# Fitting a nanobody to the strands of a DUF2283 protein

A binding site made mostly of β-strands poses a mixed chemical problem. Nonpolar side chains lie beside charged ones, so a binder must cover the greasy patches without stranding polar groups away from water or a partner. The target here, a DUF2283 domain-containing protein from Candidatus Woesearchaeota, presents such a surface.

Target sequence: MAKTLKGKGEIMYDFKYDILTIRMKDRNYSRSLKFRNFVADIDDKDYITGVRIFDASKVFDADKYILKKIYHADFSASVDDKHIVVELKFVSRYRNKILPLISDSKNFISNFSADVKSHMKLINSTTECKIEA

Starting nanobody: QVQLQESGGGLVQPGGSLRLSCAASGDTSRIWLMGWYRQAPGHQRELVAVKVSEDKADYTESVKGRFTISRDNARKMVYLQMNSLKPEDTAVYYCNANKLPPRPTSGRFISYWGQGTQVTVSS

Modelled complex:
Amino acid sequence: MAKTLKGKGEIMYDFKYDILTIRMKDRNYSRSLKFRNFVADIDDKDYITGVRIFDASKVFDADKYILKKIYHADFSASVDDKHIVVELKFVSRYRNKILPLISDSKNFISNFSADVKSHMKLINSTTECKIEA
Amino acid sequence: QVQLQESGGGLVQPGGSLRLSCAASGDTSRIWLMGWYRQAPGHQRELVAVKVSEDKADYTESVKGRFTISRDNARKMVYLQMNSLKPEDTAVYYCNANKLPPRPTSGRFISYWGQGTQVTVSS
């Protein structure tokens, strides 16, 4: 039985350290889970409500200045019995052009066993977050 | 595979109006962004308008206030209402759709284009 959390969020790009952060508003942070290409931030109701993406310019194959100018994004995180799947789609406005960007989804899939999922205290859920800059 | 077919182009006098239509067919699931681009002779293809969500569209500066993009997801259509047309708007107009790849095998969107429809604004 999957639950869906919907809301608004924010996106921040740390140009110096090349870290892209997505965070849903009005959620109480509880803990973080580190995966291969990202960190998932979990709230006190066990939903994924944020992600931090390291080496973001390489992950998205995008100029750092494009990441600095993101103005719209759709964030989704899904948890089932075997997978966490994160999807980020965004639009950047750079040099007076509108540039749509899509993440390579294979960088944001994590597989686990039921035992690992139980120890992580993850629930089956979907988080959907719309971000306006 | 997505096929895009534009219609509605033509010859119009300055100040006139045209409505472009684009029908998407084939495997239209997971189309995210749809938009309109144009290309004048001797110029690169440029973005005109993109529908980024049900509530949000963006336009290149030269067409703001004159052009309106709309999208009917049920009919897989996107439209461009062009008002107060100027000779500078003369171009071939292309429909564009950006489709998410199947997960988990790919991370790049797949871009589809129509054949284009000519819009000519002549005094």
């Amino acid at each position: 039985m999957a639950k869906t959390l919907k809301g608004k969020g924010e996106i921040m790009y740390d140009f110096k350290y090349d870290i892209l952060t997505i965070r849903m508003k009005d959620r109480n942070y509880s803990r973080s889970l580190k995966f291969r290409n990202f960190v998932a931030d979990i709230d006190d109701k066990d939903y994924i409500t944020g992600v931090r993406i390291f080496d973001a310019s390489k992950v998205f194959d995008a100029d750092k200045y494009i990441l600095k100018k993101i103005y719209h994004a759709d964030f989704s995180a899904s948890v089932d019995d075997k997978h966490i799947v994160v999807e980020l789609k965004f639009v950047s406005r750079y040099r007076n052009k509108i540039l749509p960007l899509i993440s390579d989804s294979k960088n944001f899939i994590s597989n686990f066993s039921a035992d690992v999922k139980s120890h992580m205290k993850l629930i089956n859920s979907t988080t959907e977050c719309k971000i306006e800059a | 595979q997505v096929q895009l077919q534009e219609s509605g182009g033509g010859l119009v006098q300055p100040g006139g109006s045209l409505r472009l239509s684009c029908a998407a067919s084939g495997d239209t699931s997971r189309i995210w962004l749809m938009g309109w681009y144009r290309q004048a002779p001797g110029h690169q293809r440029e973005l005109v308008a993109v529908k980024v969500s049900e509530d949000k569209a963006d336009y290149t500066e030269s067409v703001k206030g004159r052009f309106t993009i709309s999208r009917d997801n049920a009919r897989k259509m996107v439209y461009l209402q062009m008002n107060s047309l100027k000779p500078e708007d003369t171009a071939v107009y292309y429909c564009n759709a950006n489709k998410l790849p199947p997960r988990p095998t790919s991370g790049r969107f797949i871009s589809y284009w129509g054949q284009g429809t000519q819009v000519t604004v002549s005094s």

Every verdict on binding comes from a computed assessment of a predicted structure, and nothing is measured. Residues are numbered sequentially along each chain, without an antibody numbering scheme.

In the starting model, Trp32 in the binder's CDR1 rests on target Lys89, Phe90 and Val91. Asp58 in CDR2 engages target Tyr71 and Arg93, while Leu100 in CDR3 lies against target Lys89 and Ile102. Each mutant is built on and compared with the baseline, the best design so far.

## 1. G107D

Predicted affinity decreases with G107D, in CDR3. Binder Gly107 only grazes target Ile102 and Asp104, and the mutant cannot be placed reliably on the target. Repulsion from target Asp104 or the loss of glycine's flexibility could be responsible. The starting design remains the baseline.

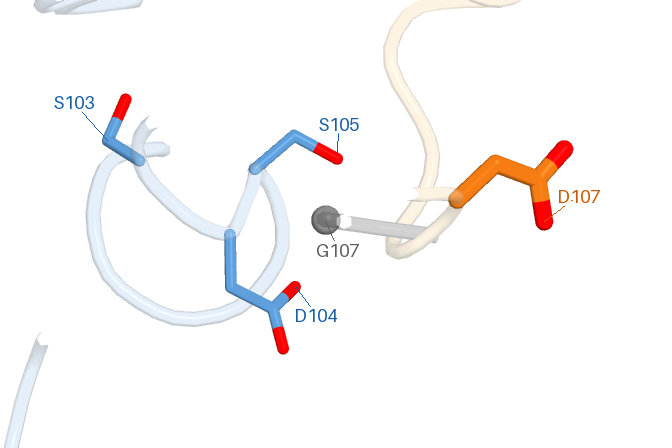
G107D is shown with the old residue in gray, the new side chain in orange, and target Ser103, Asp104 and Ser105 in blue. Each close-up shows one of several predicted models, with close polar atoms joined by dashes; the text goes by what most predictions agree on, which may be fewer bonds.

## 2. P104Y

The CDR3 swap P104Y is predicted to improve binding greatly. Binder Pro104 hardly reaches target Ser105, whereas the tyrosine lies against target His83 and Val85 and hydrogen-bonds to target Asp80. Tyrosine suits such a mixed patch, offering a ring to cover surface and a hydroxyl to meet an acid.

The pose also shifts. The backbones of binder Pro102 and Thr105 gain hydrogen bonds to target Asn107, and binder Arg103 gains one to target Ser78. Packing is lost between binder Asp58 and target Tyr71, and between binder Leu100 and target Ile102. The benefit probably reflects this reseating as well as the ring itself. P104Y is carried forward.

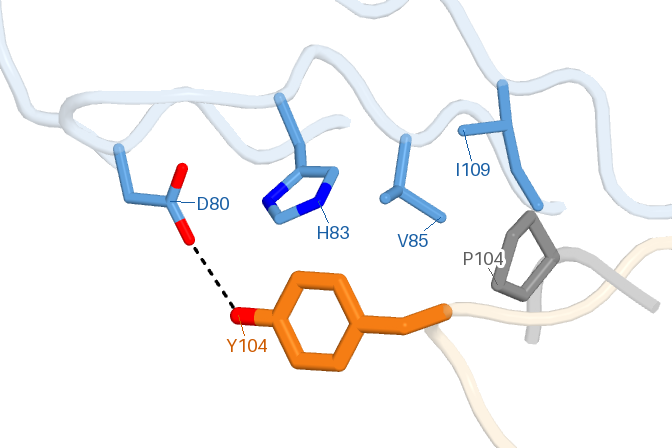
P104Y appears beside target Asp80, His83, Val85 and Ile109, with the old binder laid onto the new pose.

## 3. P101Y

The P101Y mutant is predicted to bind more weakly. In CDR3, binder Pro101 skims target Glu87, Ser105 and Asn107, and the tyrosine finds no consistent partner. Proline may help by restraining the loop, a role that needs little direct contact. The swap is dropped.

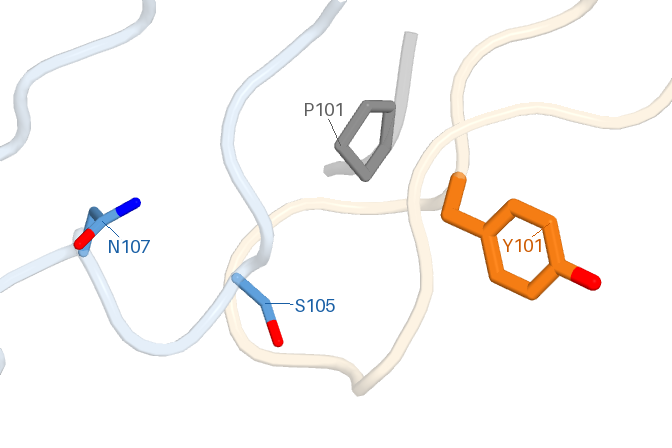
P101Y is drawn with target Ser105 and Asn107.

## 4. T105N

T105N leaves predicted affinity about the same. Both residues at this CDR3 position hydrogen-bond to target Asn107 through the binder's backbone, which plausibly explains why the side chain makes little difference. The baseline keeps Thr105.

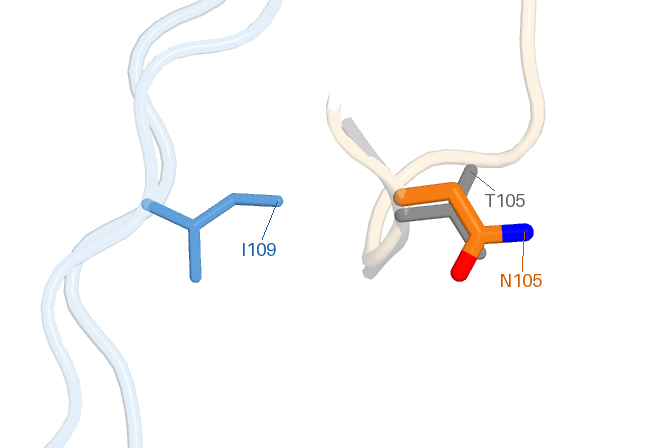
T105N is shown near target Ile109.

## 5. P101H

With P101H, predicted affinity decreases sharply. The proline's light contacts with target Glu87, Ser105 and Asn107 give way to a complex too uncertain to interpret. Histidine and tyrosine both remove proline's backbone constraint and add bulk, so either effect could underlie the two losses. Binder Pro101 stays.

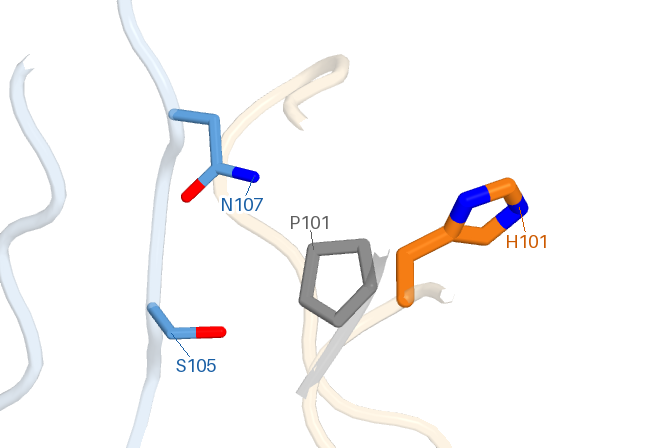
The P101H mutant is laid onto the earlier design's pose, beside target Ser105 and Asn107.

## 6. D58E

The CDR2 swap D58E makes no appreciable difference to predicted binding. Binder Asp58 forms a salt bridge with target Arg93 and a hydrogen bond to target Tyr71. The longer glutamate keeps only the salt bridge, suggesting that the hydrogen bond is dispensable. The baseline is unchanged.

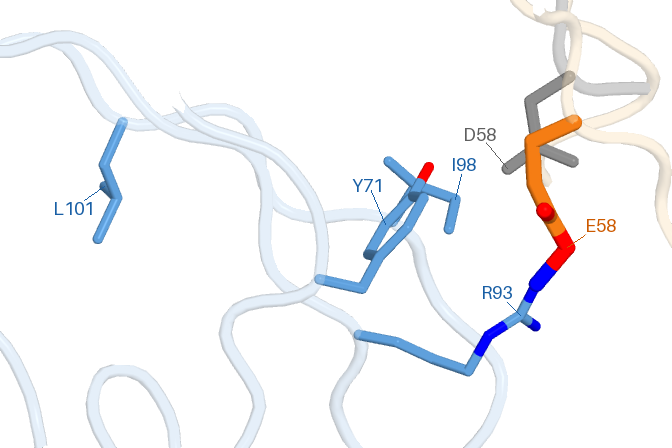
D58E is pictured among target Tyr71, Arg93, Ile98 and Leu101.

## 7. W32Y

W32Y, in CDR1, is predicted to impair binding. Binder Trp32 spreads across target Lys89, Phe90 and Val91. Tyrosine keeps the lysine contact and adds packing and a hydrogen bond with target Asp74, but loses the two hydrophobic partners. The new polar contact apparently cannot replace the coverage of the larger indole ring, and tryptophan is retained.

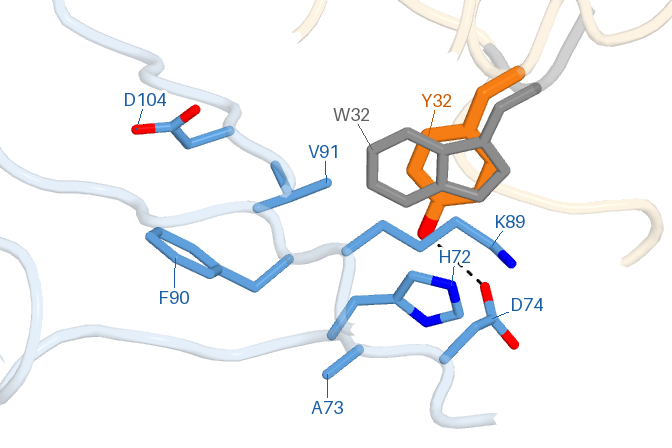
W32Y is shown with target residues including Asp74, Lys89, Phe90 and Val91.

## 8. W32K

The W32K mutant is predicted to bind far more weakly. Where tryptophan covers target Lys89, Phe90 and Val91, lysine yields no dependable binding arrangement. It lacks a broad flat face and would bring a positive charge near target Lys89, both likely drawbacks. The baseline keeps Trp32.

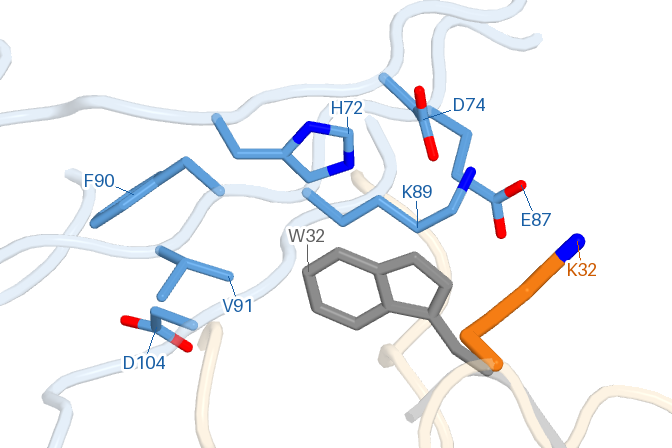
The W32K mutant is laid onto the earlier design's pose, near target Asp74, Glu87, Lys89, Phe90 and Val91.

## 9. F109Y

Predicted affinity holds roughly steady with F109Y, in CDR3. In the baseline, binder Phe109 lies along target Ser103, Asp104 and Ser105, with a backbone hydrogen bond to the last of these. Tyrosine rests on target Pro100 instead, and binder Asp58 regains its packing against target Tyr71. The exchange seems to be an even one and is not adopted.

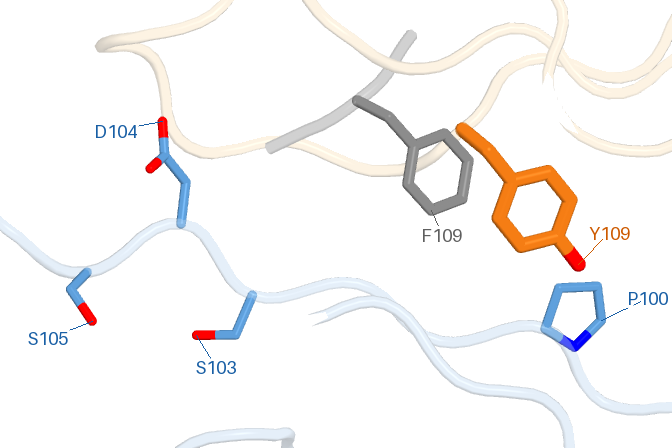
F109Y is drawn alongside target Pro100, Ser103, Asp104 and Ser105.

## 10. R103M

The CDR3 mutant R103M is predicted to bind about as tightly as the baseline. Binder Arg103 hydrogen-bonds to target Ser76 and Ser78 and forms a salt bridge with target Glu87. Methionine instead leans on target Val85, while its backbone hydrogen-bonds to target Asn107. Polar contacts carry a cost in displaced water, which may be why this less polar arrangement can match them. Arginine remains in place.

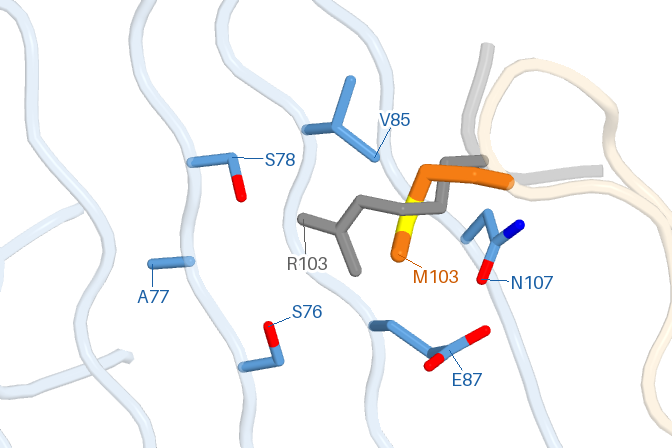
R103M appears with target Ser76, Ser78, Val85, Glu87 and Asn107.

## 11. L100F

L100F, in CDR3, is predicted to impair binding severely. Binder Leu100 sits against target Lys89, and phenylalanine keeps that contact while adding target Ile102. The pose shifts, bringing binder Lys56, Tyr59 and Tyr104 into new contacts with target Glu132, Arg93 and Ile109, respectively.

However, binder Pro102 and Thr105 lose their backbone hydrogen bonds to target Asn107, and binder Arg108 loses its salt bridge to target Asp104. The bulkier ring may lever CDR3 away from contacts worth more than those it gains. The swap is discarded.

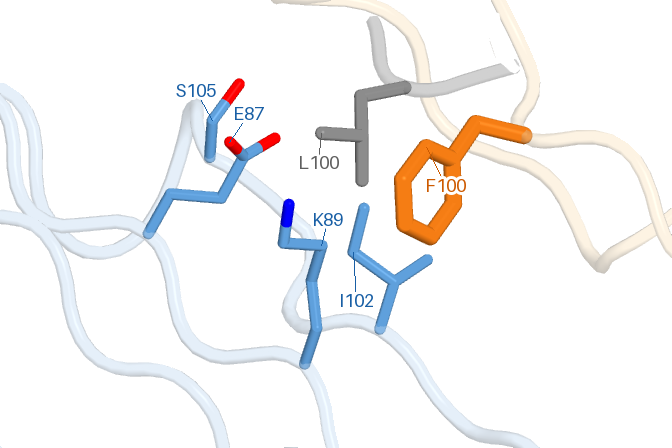
L100F is shown among target Glu87, Lys89, Ile102 and Ser105.

## 12. L33F

Predicted affinity decreases with the CDR1 swap L33F. Binder Leu33 only brushes target Val91 and Ser103, while phenylalanine settles against target Pro100. These contacts do not explain the loss. The baseline keeps leucine.

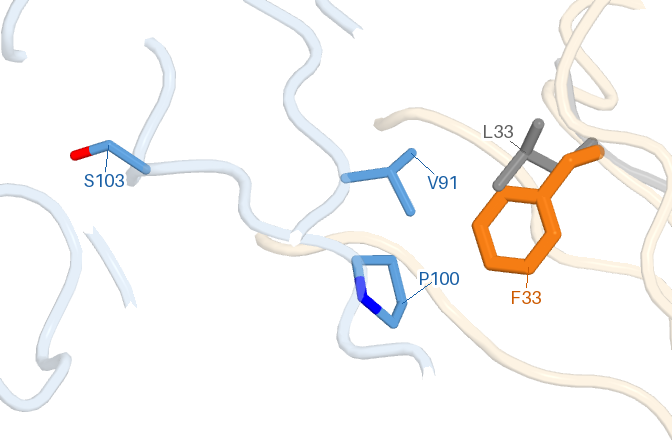
L33F is pictured with target Val91, Pro100 and Ser103.

## 13. F109L

The F109L mutant is predicted to bind more tightly. Leucine preserves this CDR3 position's packing against target Ser103 and Asp104, but gives up both the packing and the backbone hydrogen bond at target Ser105. Elsewhere, binder Lys56 gains a salt bridge to target Glu132.

The local contacts alone do not account for the gain, though a smaller side chain may let the binder settle more comfortably than phenylalanine or tyrosine does. F109L joins P104Y in the baseline.

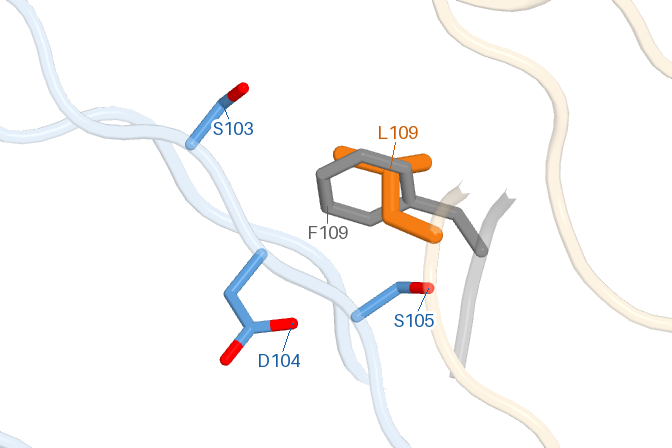
F109L is drawn beside target Ser103, Asp104 and Ser105.

## 14. D58V

D58V has little effect on predicted affinity. In the current baseline, binder Asp58 packs against and hydrogen-bonds to target Tyr71, and pairs with target Arg93. Valine gives up the polar bonds and nestles against target Tyr71 and Leu101. Nonpolar packing evidently can stand in for charge at this CDR2 position, but the swap is not kept.

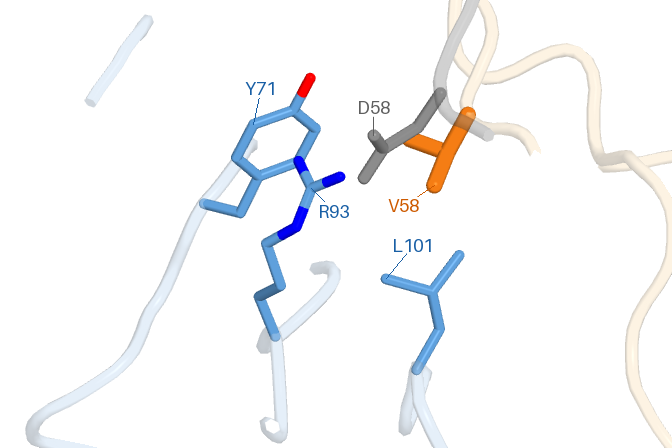
D58V appears with target Tyr71, Arg93 and Leu101.

## 15. D58F

Predicted affinity increases with D58F. In place of aspartate's hydrogen bond and salt bridge, the ring lies against target Tyr71, Arg93, Pro100 and Leu101. It probably fills this patch more fully than valine can, and arginine is a good packing partner for an aromatic face.

The binder's framework gains contacts too. Its Glu46 meets target Ile98, and its Leu47 rests on target Pro100 and forms a backbone-to-backbone hydrogen bond with target Ile98. The salt bridge from binder Lys56 to target Glu132 is lost. D58F is carried forward.

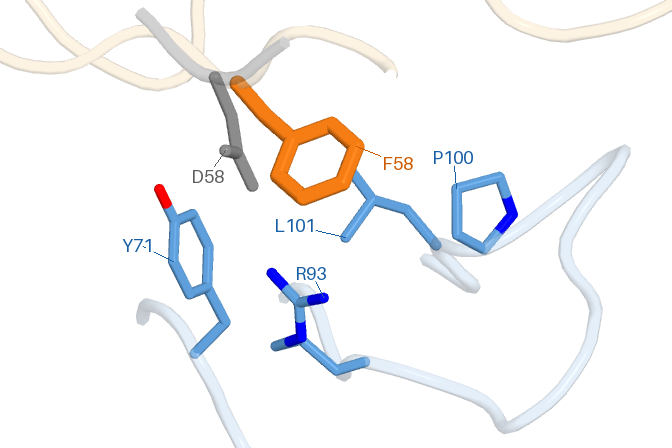
D58F is shown among target Tyr71, Arg93, Pro100 and Leu101.

## The resulting design

The best design overall is D58F/P104Y/F109L. Its interface is modelled with confidence, and it is predicted to bind far more tightly than the starting nanobody.

Final sequence: QVQLQESGGGLVQPGGSLRLSCAASGDTSRIWLMGWYRQAPGHQRELVAVKVSEDKAFYTESVKGRFTISRDNARKMVYLQMNSLKPEDTAVYYCNANKLPPRYTSGRLISYWGQGTQVTVSS

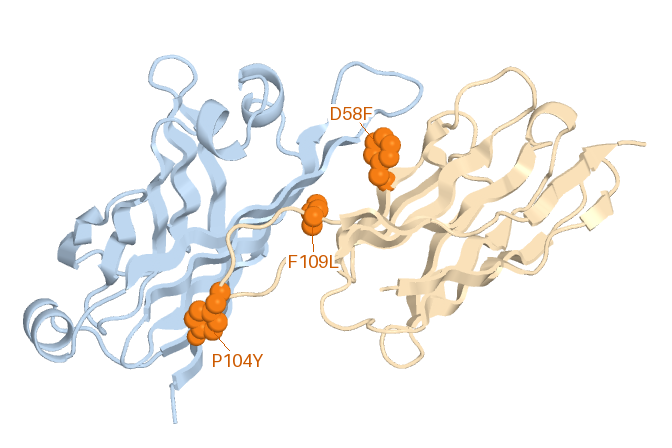
The whole final complex is shown with the target in pale blue, the binder in pale orange and the D58F/P104Y/F109L side chains as orange spheres.

## What this target wants from a binder

The predictions favor an aromatic anchor in each CDR. Binder Trp32 covers target Lys89 through Val91, binder Phe58 fills the patch between target Tyr71 and Leu101, and binder Tyr104 combines packing on target His83 and Val85 with a hydrogen bond to target Asp80.

They also favor a CDR3 whose backbone hydrogen-bonds to target Asn107, with proline at binder position 101 and leucines at 100 and 109. Binder positions 103 and 105 are more forgiving, accepting methionine and asparagine, respectively, with no predicted gain or loss.

The binder swaps to avoid are tyrosine or lysine at 32, phenylalanine at 33 or 100, tyrosine or histidine at 101 and, at least in the starting pose, aspartate at 107. Added bulk appears to help where it reaches an uncovered patch while leaving CDR3 seated against the target's strands.